# Substitutions in a minibinder against bacterial inorganic triphosphatase

The target was inorganic triphosphatase from Bacteria.

Target sequence: MPLEIERKFLVKNNNYRSLALPLIYRQGYLAILPEREVRVRLAGRKSYLSVKARVDETTRHEFEYAIPPEDAIFMLDNLCTGYCVEKLRYRIPDHGLIWEVDEYSGDNQGLVVAEIELPDPAYPFSKPEWIGEEITGDDRCLNAALALNPYKNWRDGGTFS

Starting binder sequence: SIDKIFAKRAIEYVEAGKKQGKEEFKEAKDEMIEMLEFARKVTNNPKDIKEIDEALKEFKAMKF

This is the structural model for those sequences.
């Protein structure tokens, strides 16, 4: 797939919760460096080990491997740097597109981010009534960023920009 | 815990699903039970296990 085009939003109410059964996501990082990261993720009943390496501003290598859940749990419990990132992920079909709503918990409790992936920048989409302010480009909500500086550390002192 | 939050959200979803029909209710209930049984298998915290077991009991007793 070529470039991933995403728009990100806050939510203004909890009505998304009735639209899908979420999956439990637990993830942590074995390494977070400016040019590469190594992530372990448990997504529902499946688990993955991923390596992402930056090549330049727009290009990265990505490798993802299914691993046994028991190995992922051991790595998550014992081998990660920074904070664990936990969330419930809802996948909500809407007009031929999919909203992914992440309801964070633990050290990130209170943060809810809705994302929609578009096939191109001008692709039309409608906003469900539970969609709030757009926050596309606020990198504080990236999972690797949350692992280094969880929402609890900045939720009281700032507004989204 | 995230398992407790998940169980609460899943109960709310399955209850709402009764209005969608018997097949939708059954599918949601079965999937939720499977996810909780998996969570129980992989957690080692006694408090979390107790909470998961309470939720499983509630879900297995749910009727359309």
């Amino acid at each position: 797939m070529p470039l991933e085009i995403e728009r990100k939003f806050l939510v203004k109410n909890n009505n998304y919760r009735s639209l899908a059964l979420p999956l439990i996501y637990r993830q942590g990082y074995l390494a977070i460096l400016p040019e590469r990261e190594v992530r372990v993720r448990l997504a529902g009943r499946k688990s993955y080990l991923s390596v992402k390496a930056r090549v330049d501003e727009t290009t990265r290598h990505e490798f993802e491997y299914a691993i046994p859940p028991e190995d992922a749990i051991f790595m998550l419990d014992n081998l990660c740097t920074g904070y664990c990132v936990e969330k419930l992920r809802y996948r909500i079909p809407d007009h031929g597109l999919i909203w992914e709503v992440d309801e964070y918990s633990g050290d990130n409790q209170g943060l809810v981010v809705a994302e929609i992936e578009l096939p191109d920048p001008a692709y039309p989409f409608s906003k469900p009534e539970w969609i709030g302010e757009e926050i596309t480009g606020d990198d504080r909500c990236l999972n690797a960023a949350l692992a280094l500086n969880p929402y609890k550390n900045w939720r009281d002192g700032g507004t989204f920009s | 815990s995230i398992d407790k939050i998940f169980a609460k959200r899943a109960i709310e979803y399955v209850e709402a699903g009764k209005k969608q029909g018997k097949e939708e209710f059954k599918e949601a209930k079965d999937e939720m039970i499977e996810m909780l049984e998996f969570a129980r298998k992989v957690t080692n915290n006694p408090k979390d296990i107790k909470e998961i077991d309470e939720a499983l009991k509630e879900f297995k007793a749910m009727k359309f």

All structures were predicted, and every verdict on binding came from computed assessments of their interfaces rather than from measurement.

## Trial 1

Two substitutions in the binder's first helix, D to M at position 3 and R to L at position 9, made it less likely to bind than the starting design, by the model. Binder R9 had formed a salt bridge with target E103, despite lying near the positive target R17. Leucine touched target R17, P22 and Y90 but had no charge to pair. Binder M3 settled against target I24, while binder I2 lost that contact. The missing salt bridge was a plausible cost, though neither substitution was tested alone.

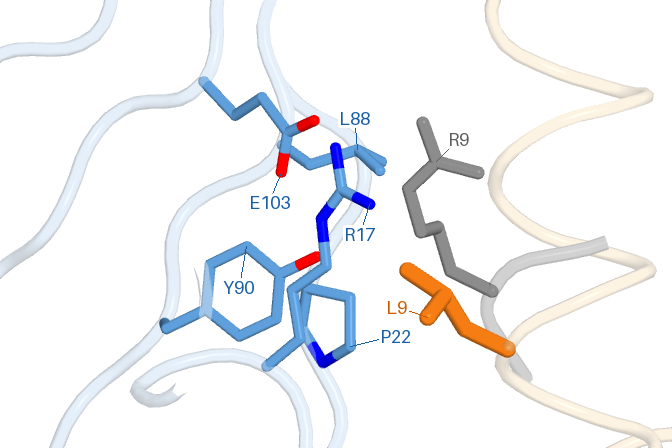
R to L at binder position 9, with the old side chain in gray, the new one in orange, and target R17, P22, L88, Y90 and E103 in blue. These views use one predicted model apiece and draw its polar contacts as dashes; the discussion ignores those that don't recur across predictions.

## Trial 2

A to Y at position 39, in the second helix, raised the modelled likelihood of binding. Alanine had made no consistent contact. Tyrosine reached target I24 and G44 and hydrogen-bonded to the I24 backbone, while nearby binder M35 gained contacts with target G44 and R45. The larger side chain apparently bridged a gap that a methyl group could not. This variant became the best design so far.

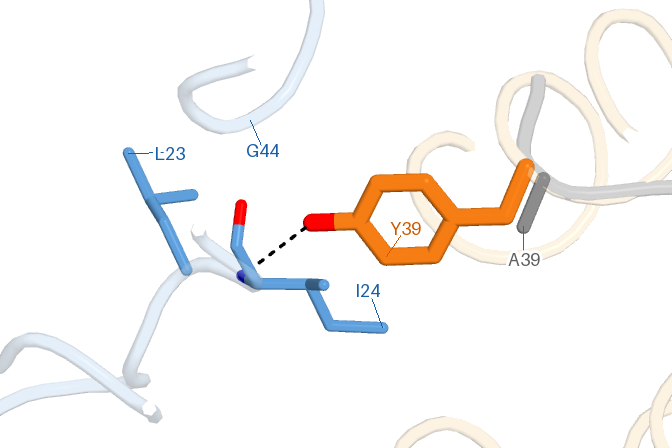
A to Y at binder position 39, beside target L23, I24 and G44.

## Trial 3

With Y to M at position 13 and F to D at position 38, the model found the binder less likely to bind than the best design so far. Methionine, in the first helix, kept tyrosine's contacts with target S18, A20 and L21. Aspartate, in the second, formed a salt bridge with target R45 but gave up target L42. The new charge pair may have been a poor exchange for nonpolar packing, although the two substitutions were not separated here.

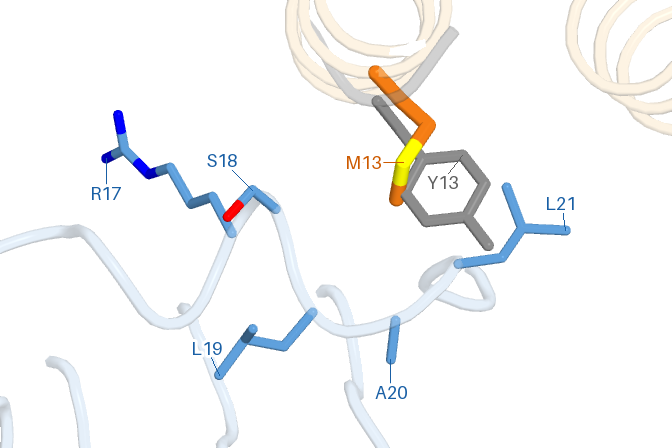
Y to M at binder position 13, alongside target residues R17 through L21.

## Trial 4

F to Q at position 38 was tried alone, and predicted binding became less likely. Glutamine stayed against target R45 but lost the ring's contact with target L42. Binder M35 also traded target G44 and R45 for L21. A flexible, polar amide seemed a poor replacement for a flat ring that could lie against both a leucine and an arginine.

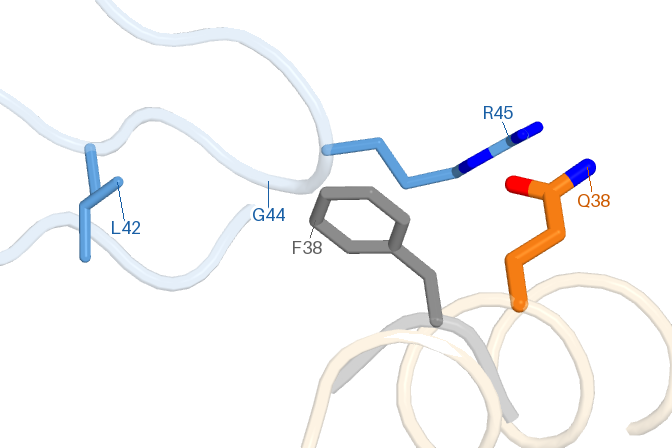
F to Q at binder position 38, with target L42, G44 and R45.

## Trial 5

I to T at position 5 together with Y to D at position 39 left the modelled chance of binding about the same. Binder position 5, in the first helix, only grazed the target with either residue. D39 gave up tyrosine's hydrogen bond and packing but formed a salt bridge with target R26. That pairing may have compensated, suggesting more than one way to use this position. The best design so far kept I5 and Y39.

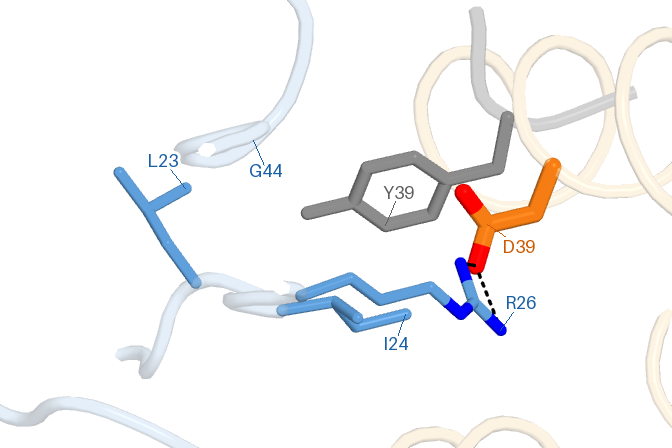
Y to D at binder position 39, near target L23, I24, R26 and G44.

## Trial 6

The model rated a variant with M to L at position 35 and A to G at position 55 as less likely to bind. The binder adopted a different pose, with L35 in the second helix against target P22 and I24 instead of G44 and R45. Binder position 55, in the third helix, had no lasting target contact before or after. Glycine tends to destabilize helices, so an indirect effect through the fold was possible.

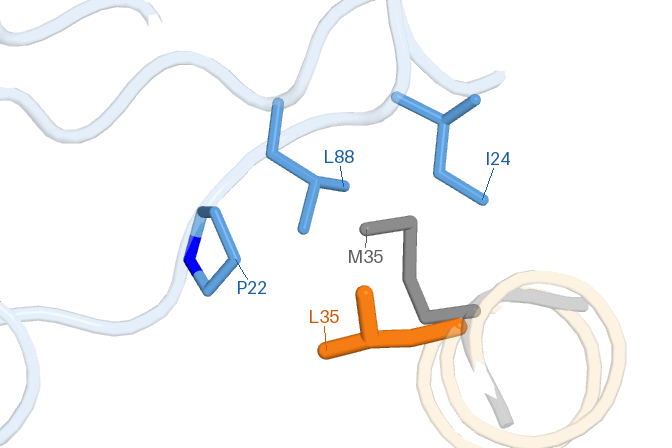
M to L at binder position 35, with the old binder laid onto the new pose near target P22, I24 and L88.

## Trial 7

N to R at position 44, in a binder loop, made no appreciable difference to the predicted likelihood of binding. Asparagine had no regular partner, and arginine only brushed target F74 and N78. The hydrogen bond from binder Y39 moved from the backbone of target I24 to that of G44. Position 44 seemed too peripheral to matter much, and the substitution was not kept.

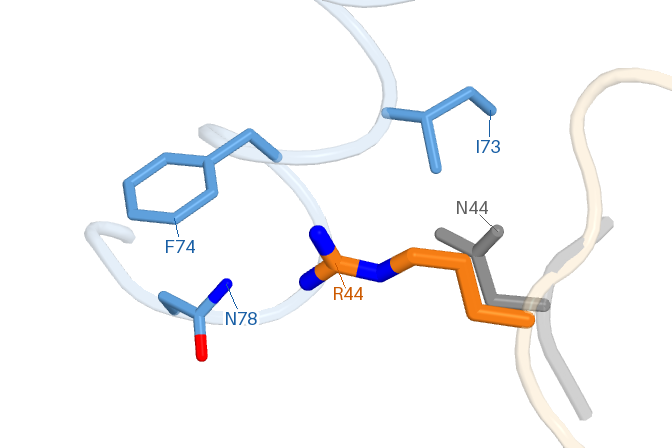
N to R at binder position 44, near target I73, F74 and N78.

## Trial 8

On its own, F to D at position 38 made the design less likely to bind, by the model. As in trial 3, aspartate paired with target R45 and lost target L42, while binder M35 came away from target G44 and R45. This substitution was therefore enough to cause a decline with position 13 unchanged. Matching the arginine's charge apparently offered less than covering this patch with a ring.

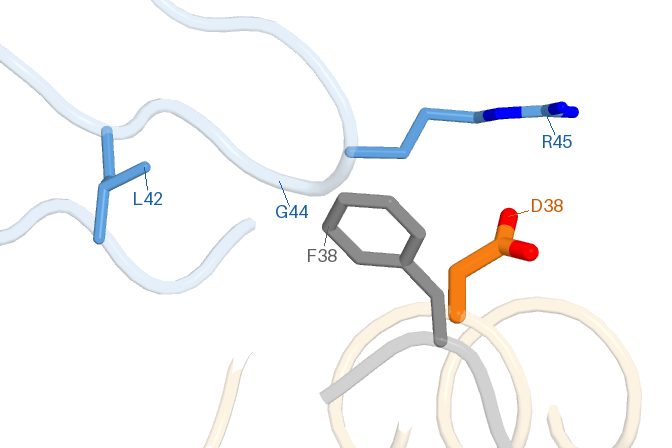
F to D at binder position 38, with target L42, G44 and R45.

## Trial 9

Predicted binding became far less likely after I to H at position 2 and F to V at position 6. Both original residues had lain on one face of the first helix, against target strand residues I24 and L88. Histidine lost those two contacts, though it hydrogen-bonded to target S105. Valine kept them but no longer reached target P22. Binder Y39 also lost its hydrogen bond to target I24. Thinner coverage of this nonpolar patch was the likely cause, with each substitution's share unknown.

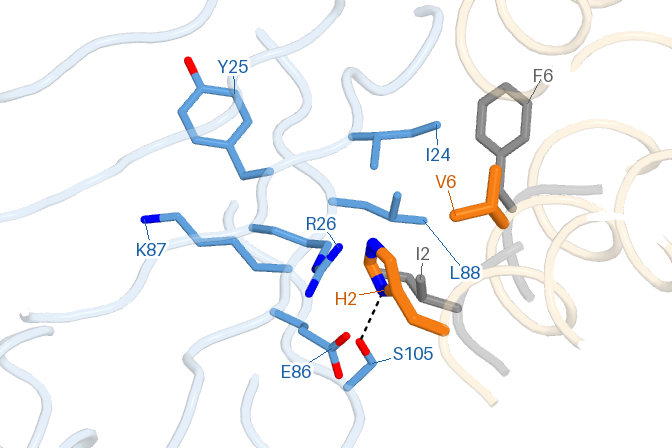
I to H at binder position 2 and F to V at position 6, with target residues including I24, E86, K87, L88 and S105.

## Trial 10

Combining E to D at position 12 with Y to F at position 39 lowered the computed chance of binding. Phenylalanine still lay against target I24 and G44 and added L42, but without a hydroxyl it could not hydrogen-bond to the target backbone. In the first helix, binder D12 lost only a marginal contact with target R17. The result suggested that position 39 benefited from a polar interaction, although aspartate's poor helix-forming tendency at position 12 could also have contributed.

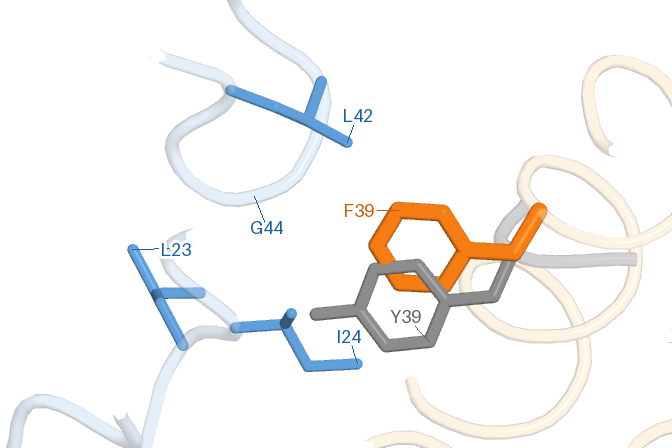
Y to F at binder position 39, beside target L23, I24, L42 and G44.

## Trial 11

A binder carrying I to L at position 2 and F to Q at position 38 was far less likely to bind, according to the model. Leucine retained target I24, E86 and L88 but lost K87, and glutamine again lost target L42. The decline was larger than with glutamine alone in trial 4. This suggested that side-chain shape mattered at position 2 as well as hydrophobicity, at least in this combination.

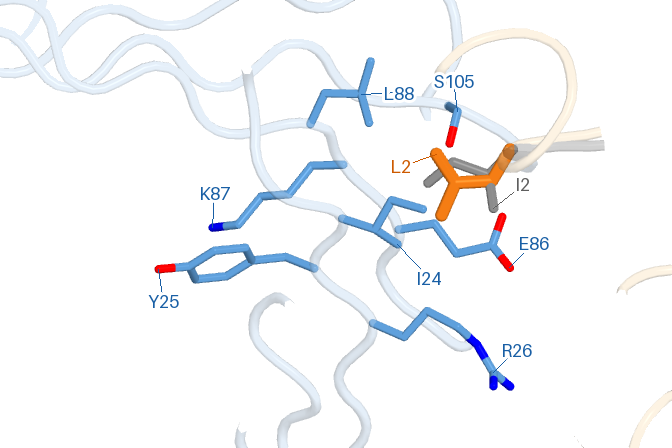
I to L at binder position 2, with target residues including I24, E86, K87 and L88.

## Trial 12

F to M at position 6 and R to F at position 9 sharply reduced the modelled likelihood of binding. The variant could not be placed reliably on the target, so its contacts were unknown. Previously, binder F6 had covered target P22, I24 and L88, and binder R9 had paired with target E103. Removing that ring and that charge together may have left the first helix poorly anchored.

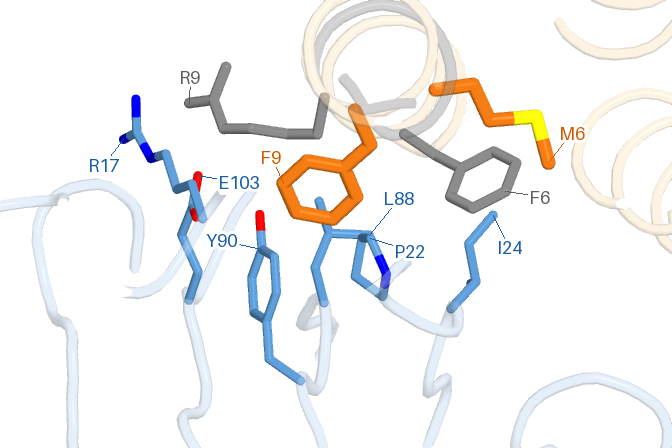
F to M at binder position 6 and R to F at position 9, laid onto the earlier design's pose near target R17, P22, I24, L88, Y90 and E103.

## Trial 13

The single substitution F to L at position 38 left the binder far less likely to bind in the prediction. Leucine kept target R45 and lost target L42. Nonpolar character alone was evidently insufficient, pointing to the ring's reach or flat shape. The contacts did not explain why leucine fared worse than glutamine or aspartate.

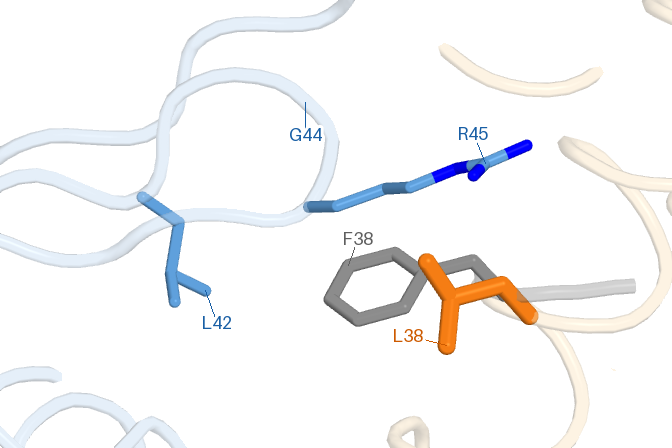
F to L at binder position 38, with target L42, G44 and R45.

## Trial 14

By the model, Y to F at position 13 plus M to L at position 35 made binding less likely. The pose changed, and binder L35 sat against target P22 and I24, as in trial 6. Binder F13 touched only target L21, whereas tyrosine had also reached S18 and A20. With the whole binder repositioned, those losses could not be assigned simply to the missing hydroxyl.

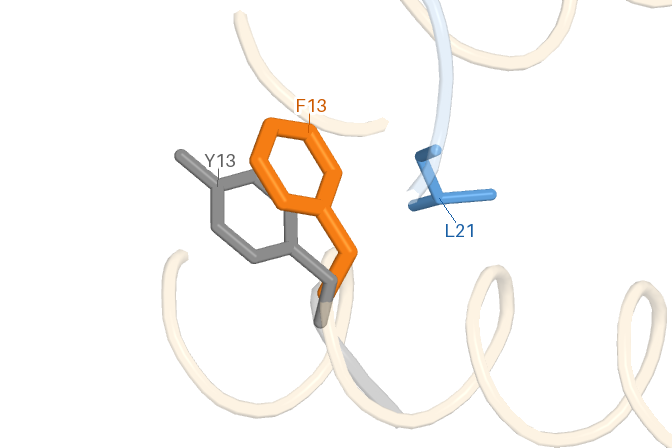
Y to F at binder position 13, with the old binder laid onto the new pose beside target L21.

## Trial 15

The predicted chance of binding fell with A to F at position 10 and F to S at position 38. Unlike alanine, binder F10 in the first helix reached target P22, I24 and L88, a patch already used by binder F6. The pose shifted, with binder F6 losing target P22 and binder I2 losing target E86 and K87. Serine kept only target R45. The added ring seemed partly to displace existing contacts and did not offset the accompanying losses.

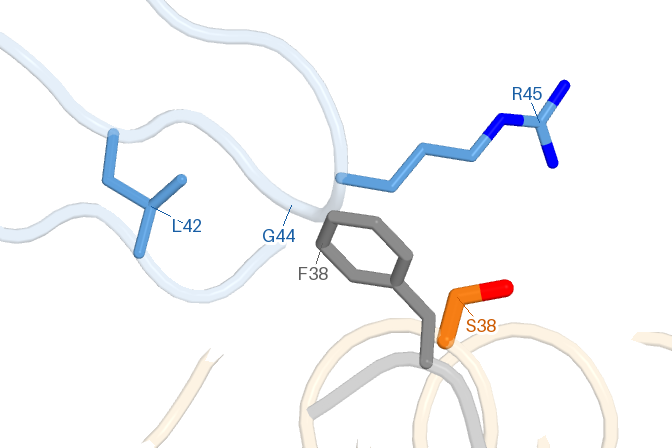
F to S at binder position 38, with target L42, G44 and R45.

## Trial 16

R to Y at position 9 and Y to F at position 13 gave a design that the model judged less likely to bind. Binder Y9 hydrogen-bonded to target R17 and E103, removing the close approach of like charges but also the salt bridge. Binder F13 held target A20 and L21 but lost S18. Either the charge at position 9 or the hydroxyl at position 13 may have mattered, or both.

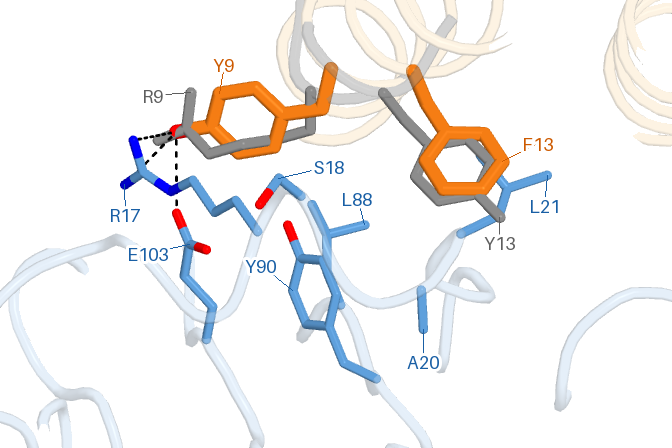
R to Y at binder position 9 and Y to F at position 13, with target residues including R17, S18, A20, L21 and E103.

## Trial 17

D to M at position 3 and M to L at position 35 made the binder more likely to bind, by the model. Methionine rested on target I24, which aspartate had only skimmed, and was plausibly a better match for that nonpolar side chain. Binder L35 kept target R45 but not G44, without the change of pose seen in trials 6 and 14. Binder I2 gained target R26 and binder V42 gained target P69 and E70, while binder E34 lost its salt bridge with target R45.

Each substitution had appeared in unfavorable pairs earlier, so neither could be credited alone. Both were carried forward in the new best design so far.

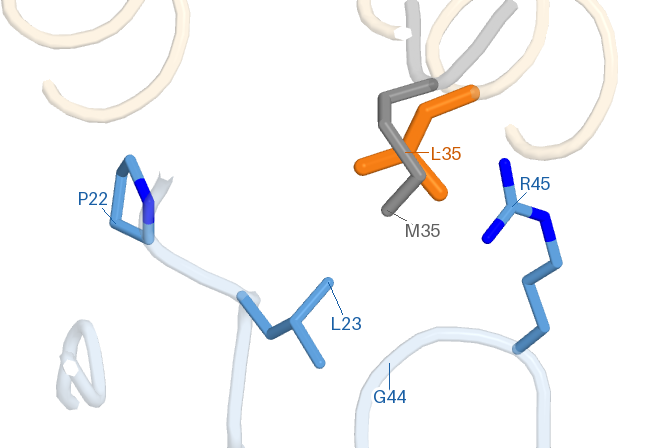
M to L at binder position 35, near target P22, L23, G44 and R45.

## Trial 18

After A to R at position 28 and F to V at position 59, the computed likelihood of binding rose. Alanine in the second helix had lacked a stable contact, whereas the long arginine hydrogen-bonded to the backbone of target S18. Binder Y13 also gained target L19. Binder position 59, in the third helix, stayed out of regular contact. The hydrogen bond was the most direct explanation, though an effect of valine on the fold remained possible. This variant became the best design so far.

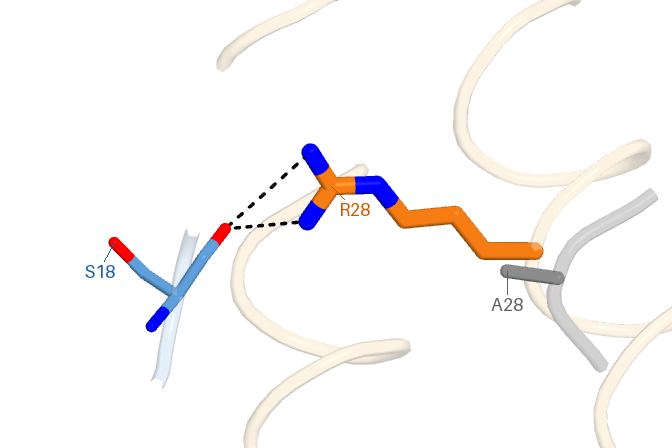
A to R at binder position 28, beside target S18.

## Trial 19

R to Y at position 28 with F to Y at position 38 made predicted binding less likely. Binder Y28 scarcely reached target S18 and lost the backbone hydrogen bond. Nearby, binder Y13 lost target S18 and L19, and binder E31 lost target L21. Binder F38 had by now been contacting target R45 and P69, and tyrosine kept only R45. Either set of losses could have explained the decline, and neither substitution was kept.

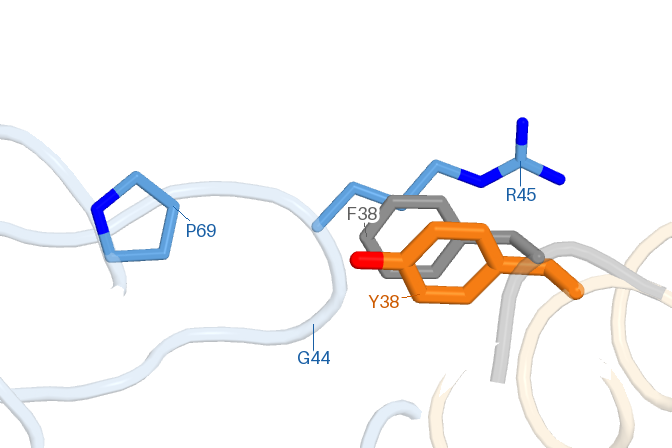
F to Y at binder position 38, with target G44, R45 and P69.

## The final design and what the predictions favored

The best design overall came from trial 18. It carried D to M at position 3, A to R at position 28, M to L at position 35, A to Y at position 39 and F to V at position 59. By the model, it was far more likely to bind than the starting design, and its interface was predicted with confidence.

Final binder sequence: SIMKIFAKRAIEYVEAGKKQGKEEFKERKDEMIELLEFYRKVTNNPKDIKEIDEALKEVKAMKF

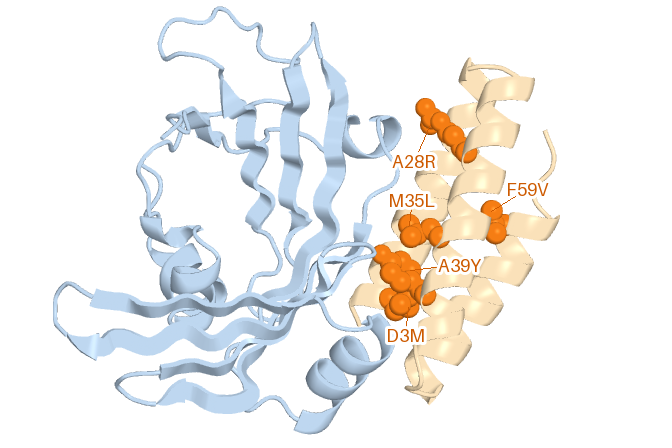
The whole final complex, with the target in pale blue, the binder in pale orange and the side chains that differ from the start as orange spheres.

On the binder's first helix, the predictions favored nonpolar coverage of target P22, I24 and L88, supplied by I2, M3 and F6. They also favored keeping binder R9 opposite target E103 and binder Y13 along target S18 through L21, although all these positions were changed only in pairs.

On the second helix, the clearest preferences were phenylalanine at position 38, against target R45 and a nonpolar neighbor, and a side chain at position 39 able to make a polar interaction. Tyrosine did so with the target backbone, and aspartate paired with target R26 was a possible alternative. Binder R28 added a hydrogen bond to target S18, binder L35 lay against target L21, L23 and R45, and binder V42 covered target P69, E70 and I73.

The predictions argued against replacing binder F38, even with leucine or a salt-bridging aspartate, and against variants that thinned the first helix's nonpolar face or removed the charge of binder R9. Leucine at position 35 was favored only in the combination that preserved the pose, so it is best judged alongside its accompanying substitutions.